# Mutating a nanobody against Rickettsia ecotin

The target is ecotin from Rickettsia: MQNLLSLFIIFFCLNTYSNPMPLGLELNKTTNIDLTKKYKIINKEPNYWQGYNYYIEPNEKTISKALVICNDFNVIEAVILKINIV

The starting nanobody, numbered sequentially along its chain: QVQLVETGGGLVQAGGSLRLSCAASGSVSDILSYGWFRQAPGKEREFVATINTALDRPYYADSVKGRFTISRDNGKNMVYLQMHSLKPEDTAIYYCAAVKFGDSYRVESFDYWGQGTQVTVSS

Predicted structure:
């Protein structure tokens, strides 16, 4: 039932466009330091690129879960949001 | 609930190829990551390959890079592990795994597991 009401929205940087800023987090610029100042970290785990993945509280009613992917320089490369659709 | 069923294991000679399949059923539309893990006798279960369904990006253990390919069939809830240039060291039970909201290569981060399929590579 709930899986029919959910959607993933993906933010990652393309070579030819401005850096997206999902949840006020600028891809390819915002670091884990700024991320942890803005959002509560629910969980943190290492990723394949010798960086960390941060699971944060999104503080938005329509967003149920948020995953922030950082590289080995602690810079945000991608944000994945889970959205509950009515 | 999520159920994972692996198929395609068997006996193969060194240098050979094998394709493993994992059928996912149940509440699967919100699975963010699938993975393949393996466990040889007397060893801990180890990461082989994962794929993030949102980014459609695979990740591989160093020991299998260039030899193994993880992929999935959009809309059919199937995950595959294509294995080439198999070595006796690849002999293990291979497990399909899933997590609804995670992008990790660690065993501890996966919530759903299949029963496994045996791959045996003879020298």
């Amino acid at each position: 039932m709930q899986n029919l009401l959910s959607l993933f929205i993906i933010f990652f940087c393309l070579n030819t466009y401005s850096n997206p800023m999902p949840l006020g987090l600028e891809l390819n610029k915002t670091t884990n330091i700024d991320l942890t100042k803005k959002y509560k970290i629910i969980n943190k785990e290492p990723n394949y690129w010798q960086g960390y993945n941060y699971y944060i509280e999104p503080n938005e009613k329509t967003i149920s879960k948020a995953l922030v992917i950082c590289n080995d320089f602690n810079v945000i490369e991608a944000v994945i949001l889970k959205i509950n659709i009515v | 609930q999520v159920q994972l069923v692996e198929t395609g294991g068997g006996l193969v000679q060194a240098g050979g190829s094998l394709r493993l399949s994992c059928a996912a059923s149940g509440s699967v539309s919100d699975i963010l990551s699938y993975g393949w893990f393996r466990q040889a006798p007397g060893k801990e279960r180890e990461f082989v390959a994962t794929i993030n369904t949102a980014l459609d990006r695979p990740y591989y253990a160093d020991s299998v890079k260039g030899r193994f390919t993880i992929s999935r069939d959009n809309g059919k809830n199937m995950v595959y592990l294509q294995m080439h240039s198999l070595k006796p060291e690849d002999t293990a039970i291979y497990y399909c795994a899933a997590v609804k909201f995670g992008d990790s290569y660690r065993v501890e981060s996966f919530d759903y597991w299949g029963q496994g399929t045996q791959v045996t590579v003879s020298s």

All structures and binding changes described here are computed predictions rather than experimental observations.

## Step 1: R57V/F101Y

Binder Arg57 rests on target Trp49, while Phe101 in CDR3 sits among the target's Phe8, Tyr55, Lys65, Ala66, Leu67, Ile80 and Lys82. What's the binding verdict on R57V/F101Y?

Unfavorable: predicted binding is far weaker, and the variant cannot be placed reliably. Tyrosine's hydroxyl may suit the largely nonpolar pocket poorly, or valine may be too short to reach target Trp49.

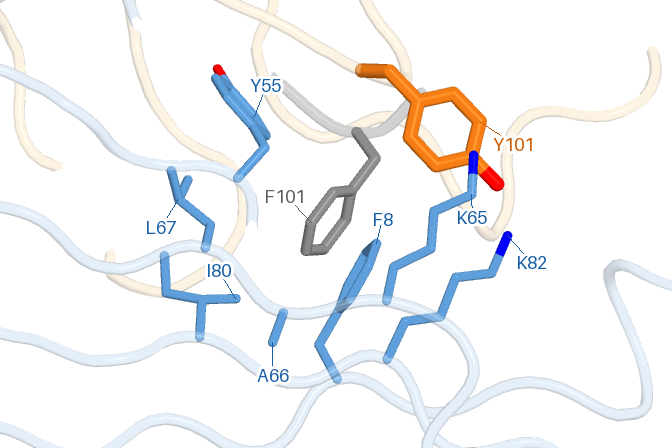
F101Y is overlaid on the earlier pose, with the old side chain gray, the new one orange, and target residues including Phe8, Tyr55 and Leu67 blue. Each close-up shows one of several predicted models, with close polar atoms joined by dashes; the description keeps to bonds found in a majority of the models.

## Step 2: G26R/R57E/G102L

Binder Gly26 has no steady contact, Arg57 lies against target Trp49, and binder Gly102 grazes target Tyr55. Is this variant predicted to strengthen or weaken binding?

It is predicted to weaken it greatly, leaving no dependable pose. Charge reversal in CDR2 or the loss of flexible glycines could be responsible.

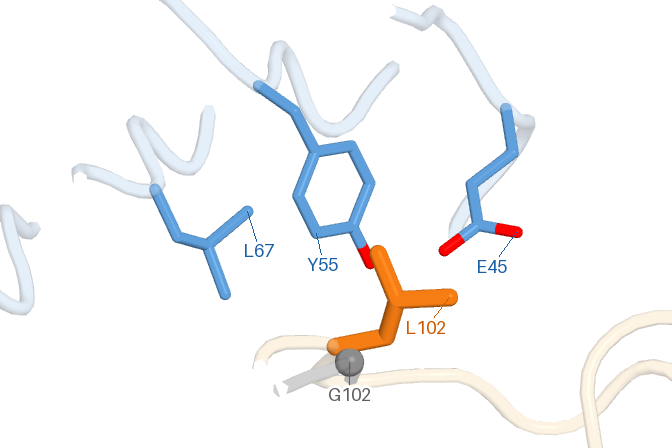
G102L is overlaid on the earlier pose near target Glu45, Tyr55 and Leu67.

## Step 3: D30A/Y59K

Binder Asp30 forms a salt bridge with target Lys82, and binder Tyr59 lies against target Tyr48 and Trp49. True or false: this variant and the current lead bind about equally?

True, as modelled. Ala30 only brushes target Phe8 and Lys82, while Lys59 keeps both aromatic partners, probably through its long carbon chain. The salt bridge appears dispensable, but neither mutation is kept.

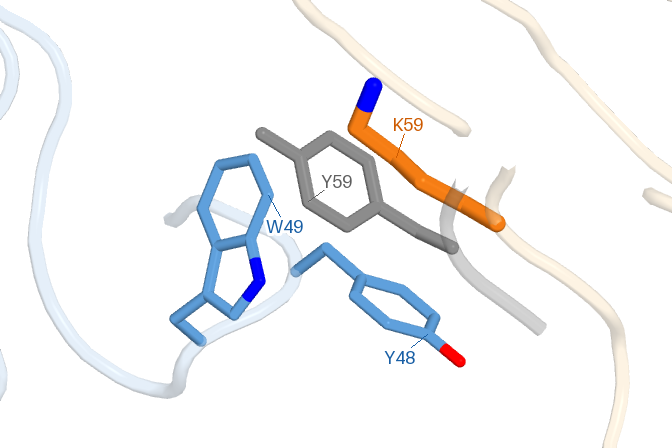
Y59K is shown beside target Tyr48 and Trp49.

## Step 4: D30N/A54P/R106D

Binder Asp30 pairs with target Lys82, binder Ala54 meets target Ile10 and Ile80, and binder Arg106 leans on target Pro46. In which direction do these mutations shift affinity?

Downward: predicted affinity drops steeply, and the pose becomes uncertain. Proline may distort CDR2, or Asp106 may bring negative charge too near target Glu45.

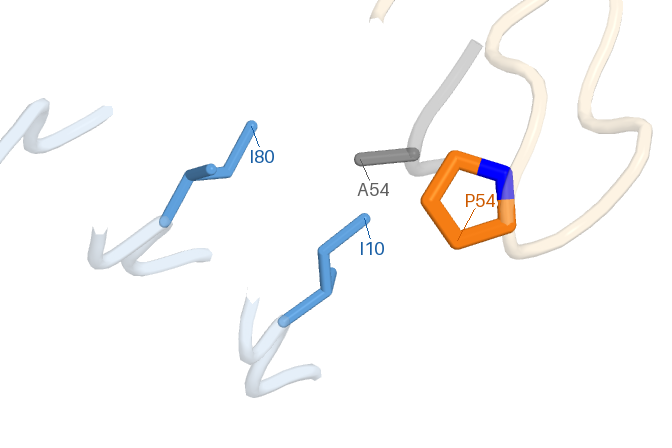
A54P is shown with target Ile10 and Ile80.

## Step 5: D30S/F101W

Binder Asp30 pairs with target Lys82, and binder Phe101 fills the pocket around target Phe8 and Leu67. Does D30S/F101W make the nanobody a weaker binder?

No, computed binding is about unchanged, and the current lead stays. Ser30 merely skims target Phe8, while binder Trp101 retains all of phenylalanine's partners. The pocket seems to accept a larger aromatic group.

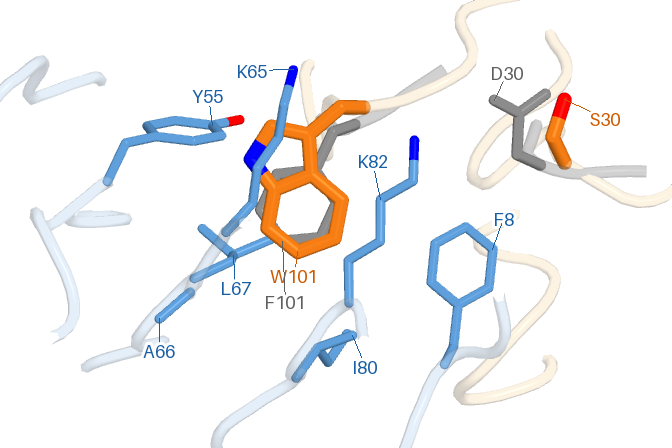
F101W and D30S are shown with target residues including Phe8, Tyr55, Leu67 and Lys82.

## Step 6: Y105R

Tyr105 in CDR3 lies against target Asn47 and Tyr48. What's the binding verdict on Y105R?

Unfavorable: weaker binding is predicted. Arg105 keeps target Tyr48 but loses Asn47, and binder Arg106 comes off target Pro46. The aromatic ring probably seats this stretch of the loop better than a flexible, charged chain.

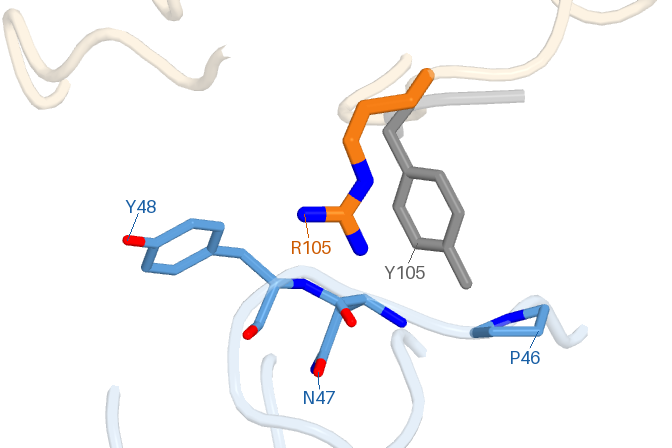
Y105R is shown beside target Pro46, Asn47 and Tyr48.

## Step 7: G26Y/F101Y

Gly26 in CDR1 has no lasting contact, whereas binder Phe101 occupies the target's Phe8 pocket. Is G26Y/F101Y predicted to strengthen or weaken binding?

It is predicted to weaken it sharply, with no trustworthy pose. F101Y also appears in step 1, which casts suspicion on burying its hydroxyl, although this mutation is never tested alone.

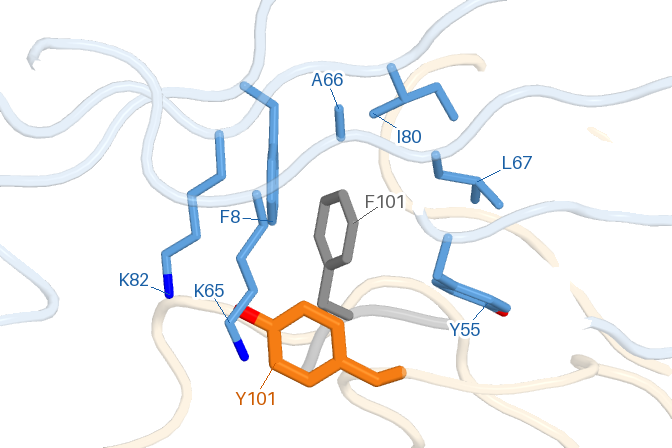
F101Y is overlaid on the earlier pose among target residues including Phe8, Leu67 and Ile80.

## Step 8: L55E

Leu55 in CDR2 rests against target Ile80. Is L55E worth pursuing?

Not for binding, which is predicted to stay about level, so the current lead remains. Glu55 only grazes target Ile10, and the binder loses its salt bridge to target Lys82 and some packing against Tyr48 and Trp49. In possible compensation, binder Asn52 meets target Ile10, and binder Asp103 gains a hydrogen bond to target Asn53, though it also nears the like-charged target Glu45.

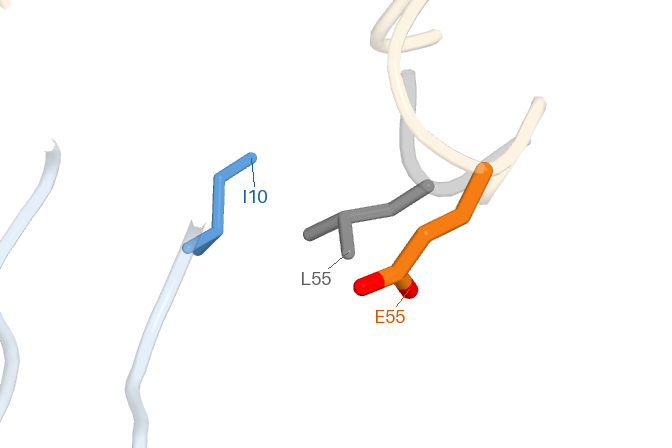
L55E is shown near target Ile10, with the old binder overlaid on the new pose.

## Step 9: F101N/S104K/Y105L

In CDR3, Phe101 fills the nonpolar pocket, Ser104 hydrogen-bonds to target Glu45, and Tyr105 meets target Asn47 and Tyr48. True or false: this variant and the current lead bind about equally?

False; it is expected to bind far worse, and no clear pose emerges. Losing both rings probably removes much of the loop's packing, particularly where small, polar asparagine replaces phenylalanine.

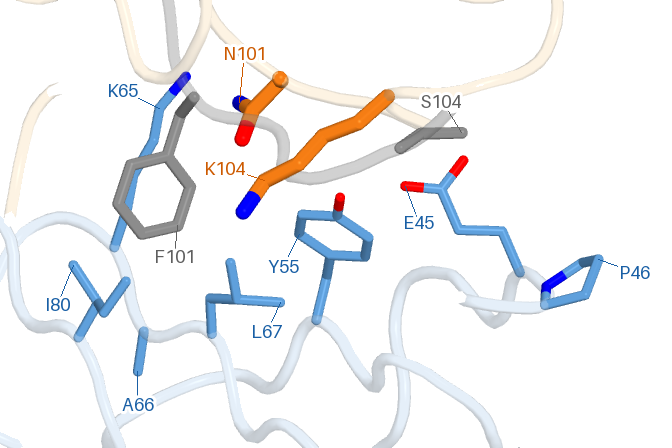
F101N and S104K are overlaid on the earlier pose near target Glu45, Tyr55 and Leu67.

## Step 10: S29T/S104D

Binder Ser29 has no steady partner, while Ser104 hydrogen-bonds to target Glu45. Which way does S29T/S104D shift affinity?

Downward, by prediction. Thr29 brushes target Phe8, and binder Asp104 puts negative charge beside target Glu45, making repulsion the likelier cause. Binder Tyr60 and Lys65 also lose their hydrogen bonds to target Tyr48, and binder Tyr105 leaves target Asn47.

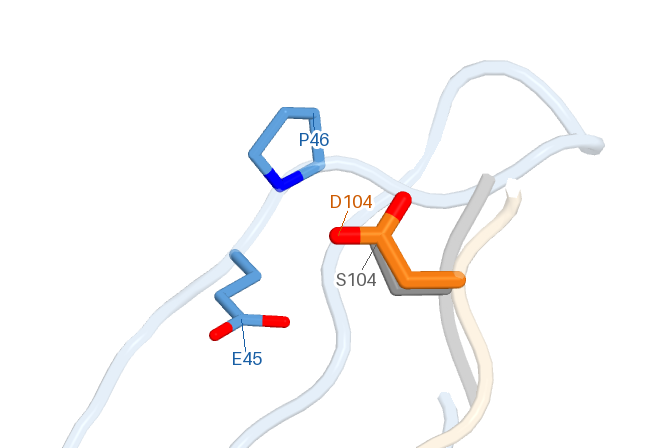
S104D is shown beside target Glu45 and Pro46.

## Step 11: L32F/Y59R

Leu32 in CDR1 nestles against target Phe8 and Ile80, and Tyr59 in CDR2 against target Tyr48 and Trp49. Does L32F/Y59R make the nanobody a weaker binder?

Yes, it is predicted to be much weaker, and its placement is unreliable. Phenylalanine may crowd its neighbors, but arginine's share in the loss is unresolved.

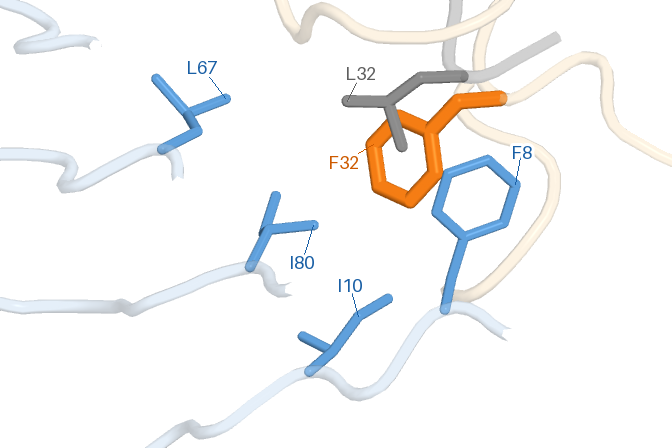
L32F is shown with target Phe8, Ile10, Leu67 and Ile80.

## Step 12: S29R/L32F/R106K

Binder Ser29 lacks a stable contact, Leu32 touches target Phe8 and Ile80, and binder Arg106 rests on target Pro46. Is this variant worth pursuing for binding?

No, modelled binding is far worse. Without a credible pose, contacts cannot explain the loss, although the recurring L32F is a suspect.

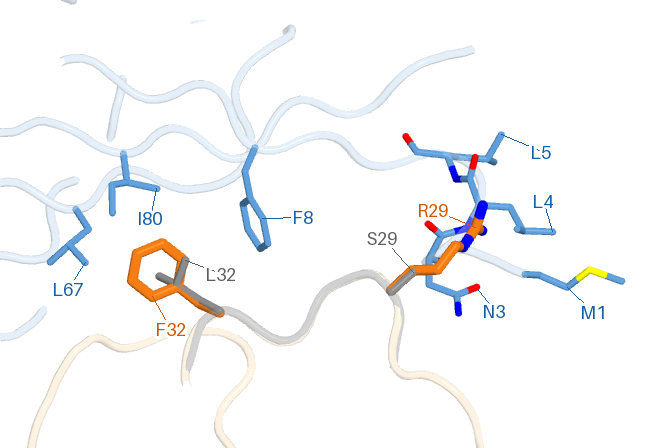
L32F and S29R are overlaid on the earlier pose near target residues including Leu4, Phe8 and Ile80.

## Step 13: L32F

Binder Leu32, against target Phe8 and Ile80, now changes alone. True or false: L32F and the current lead bind about equally?

False; the variant is predicted to bind worse. Phe32 keeps both partners, but binder Leu55 leaves target Ile80, and binder Asp103 loses its backbone hydrogen bond to target Tyr55. The extra bulk probably displaces the neighboring loops. The larger losses in steps 11 and 12 suggest that the accompanying mutations add harm.

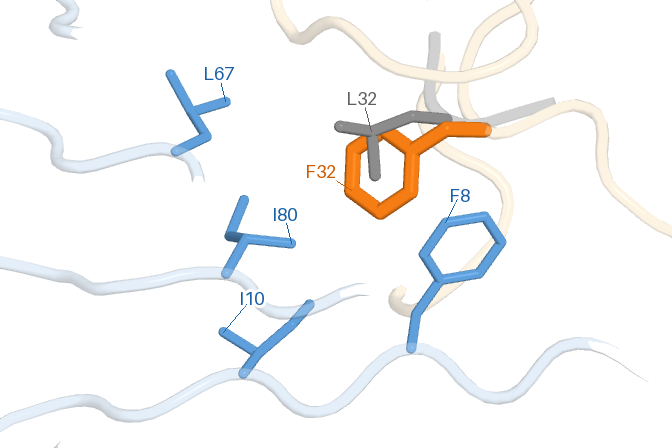
L32F is shown among target Phe8, Ile10, Leu67 and Ile80.

## Step 14: N52L/R106T

Asn52 in CDR2 skims target Ile80, and Arg106 in CDR3 leans on target Pro46. What's the binding verdict on N52L/R106T?

Unfavorable: computed binding weakens. Leu52 finds no steady partner, and Thr106, perhaps too short, only brushes target Glu45 and Pro46. Binder Leu55 trades target Ile80 for Phe12, and the backbone hydrogen bond from binder Asp103 to target Tyr55 disappears.

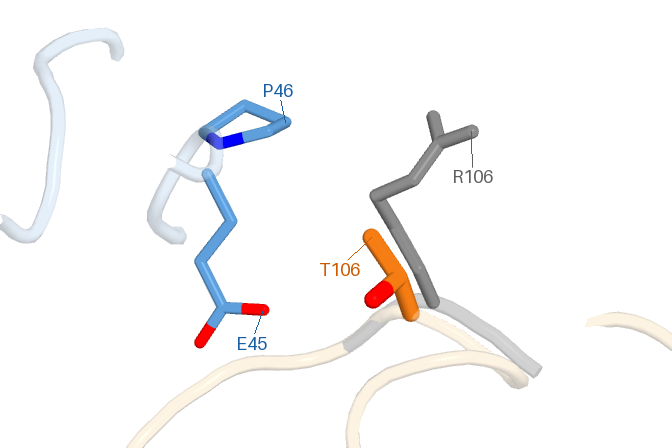
R106T is shown beside target Glu45 and Pro46.

## Step 15: I31P/N52Y

Binder Ile31 and Asn52 make only light contact, with target Phe8 and Ile80 respectively. Is I31P/N52Y predicted to strengthen or weaken binding?

It is predicted to strengthen it, and the variant becomes the current lead. Pro31 still grazes target Phe8, while the pose shifts and binder Tyr52 lies against target Ile10 and Phe12. Binder Tyr59 also reaches target Phe12, and binder Asp103 gains a hydrogen bond to target Asn53 while nearing Glu45.

The new packing, or a stiffer CDR1, may outweigh the contacts that binder Asp30, Ala54 and Leu55 lose with target Lys82, Ile10 and Ile80, respectively.

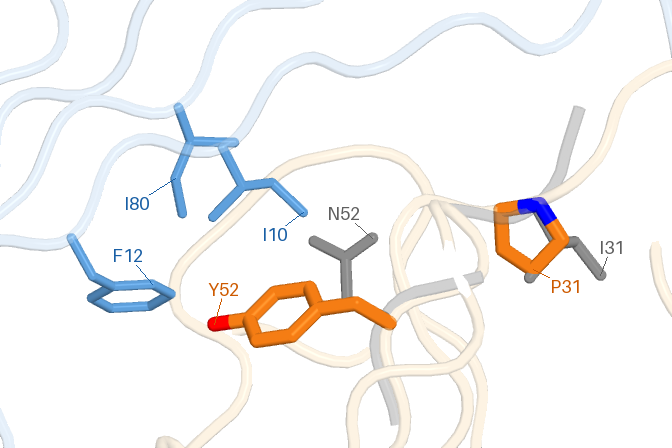
N52Y and I31P are shown with target Ile10, Phe12 and Ile80, with the old binder overlaid on the new pose.

## Step 16: A54S/P58T/G102R

Binder Ala54 now rests on target Phe8, binder Pro58 has no steady contact, and Gly102 brushes target Tyr55 and Leu67. In which direction do these mutations shift affinity?

Downward: predicted affinity falls a long way, with no reliable pose to inspect. Replacing proline may loosen CDR2, or the new side chains may not fit the shifted interface.

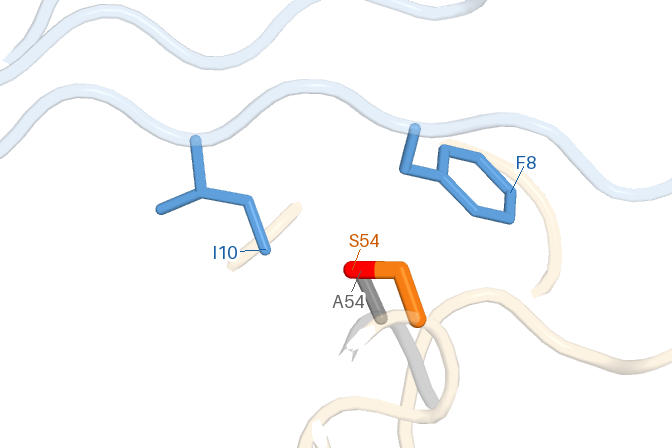
A54S is overlaid on the earlier pose near target Phe8 and Ile10.

## Step 17: Y52N/A54S/G102R

Binder Tyr52 lies against target Ile10 and Phe12, binder Ala54 meets target Phe8, and binder Gly102 skims target Tyr55 and Leu67. Do these mutations make the nanobody a weaker binder?

No, a stronger one by prediction, and it becomes the current lead. The pose shifts again. Arg102 forms a salt bridge with target Glu45 and lies along target Tyr55, binder Ser54 meets target Phe8 and Ile80, and the restored Asn52 grazes target Ile80. Binder Arg57 regains target Trp49, while binder Tyr59 and Tyr60 engage target Tyr48.

The charge pairing plausibly helps. Yet step 16 also includes A54S/G102R, so any benefit seems to depend on restoring Asn52, keeping Pro58, or both.

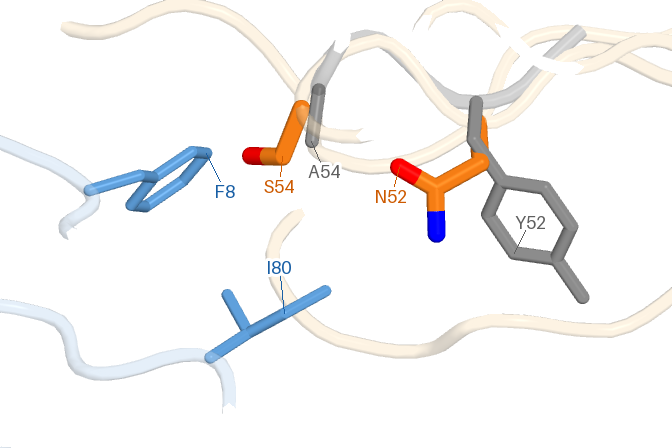
A54S and Y52N are shown with target Phe8 and Ile80, with the old binder overlaid on the new pose.

## Step 18: Y59M

Binder Tyr59 now rests against target Tyr48. Is Y59M worth pursuing for binding?

Yes, it is expected to bind better and becomes the current lead. Met59 reaches both target Tyr48 and Trp49, probably because its flexible, nonpolar chain molds to their rings more easily than rigid tyrosine does in this pose.

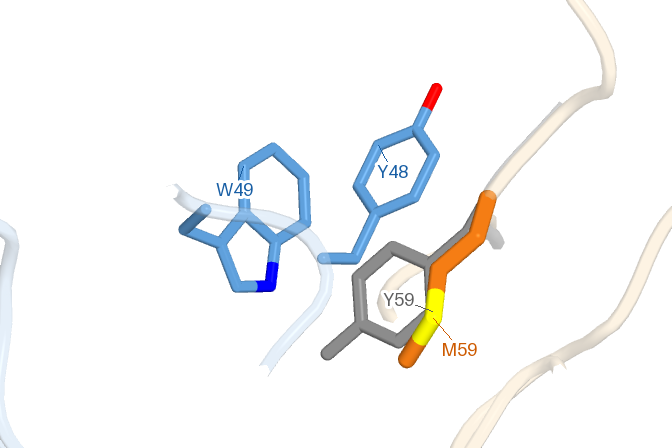
Y59M is shown beside target Tyr48 and Trp49.

## Step 19: R57F

Binder Arg57 lies on target Trp49 and now forms a salt bridge with target Glu77. True or false: R57F and the current lead bind about equally?

False; modelled binding is far worse, with no convincing pose, so Arg57 stays. Phenylalanine cannot form the salt bridge, and the site likely favors a positive charge between an aromatic ring and an acid.

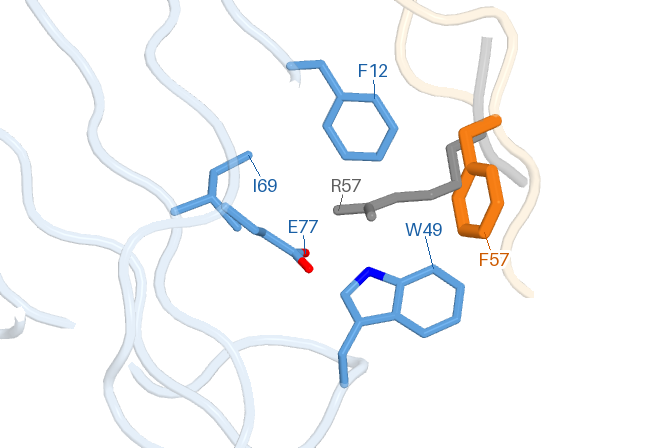
R57F is overlaid on the earlier pose near target Phe12, Trp49, Ile69 and Glu77.

## What this target wants from a binder

The best design comes from step 18, carries I31P/A54S/Y59M/G102R, and is predicted to bind far better than the starting nanobody.

Its sequence is: QVQLVETGGGLVQAGGSLRLSCAASGSVSDPLSYGWFRQAPGKEREFVATINTSLDRPMYADSVKGRFTISRDNGKNMVYLQMHSLKPEDTAIYYCAAVKFRDSYRVESFDYWGQGTQVTVSS

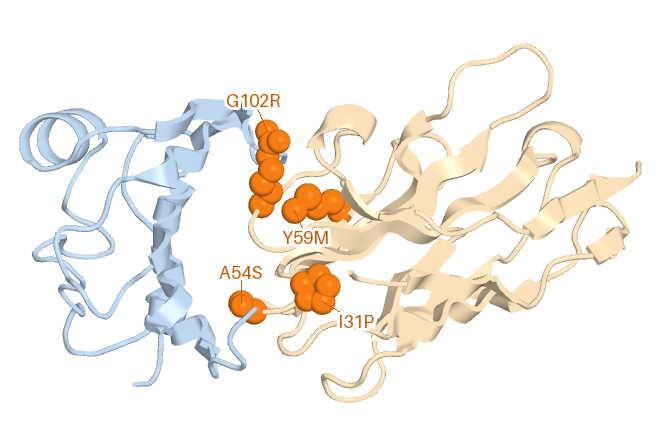
The final complex shows the target in pale blue and the binder in pale orange, with side chains that differ from the start as orange spheres.

The predictions favor nonpolar cover for the target surface around Phe8, Leu67 and Ile80. Binder position 101 supplies it with phenylalanine, or apparently tryptophan, supported by Leu32. Ser54 and Leu55 line the same patch, although position 55 tolerates glutamate.

Around target Tyr48 and Trp49, they favor flexible, nonpolar Met59, aromatic Tyr105 and hydrogen bonds from the binder's framework Tyr60 and Lys65. The target's acids Glu77 and Glu45 are matched by binder Arg57 and Arg102, the latter favored with Asn52 and Pro58 in place. CDR3 also holds target Asn53 and Tyr55 through Asp103's hydrogen bonds, and target Pro46 through Arg106.

The predictions argue against phenylalanine at binder position 32, arginine at 105 and replacing Arg57. On the less certain evidence of combined mutations, they also disfavor tyrosine or asparagine at 101, replacing Arg106, and adding an acid near target Glu45.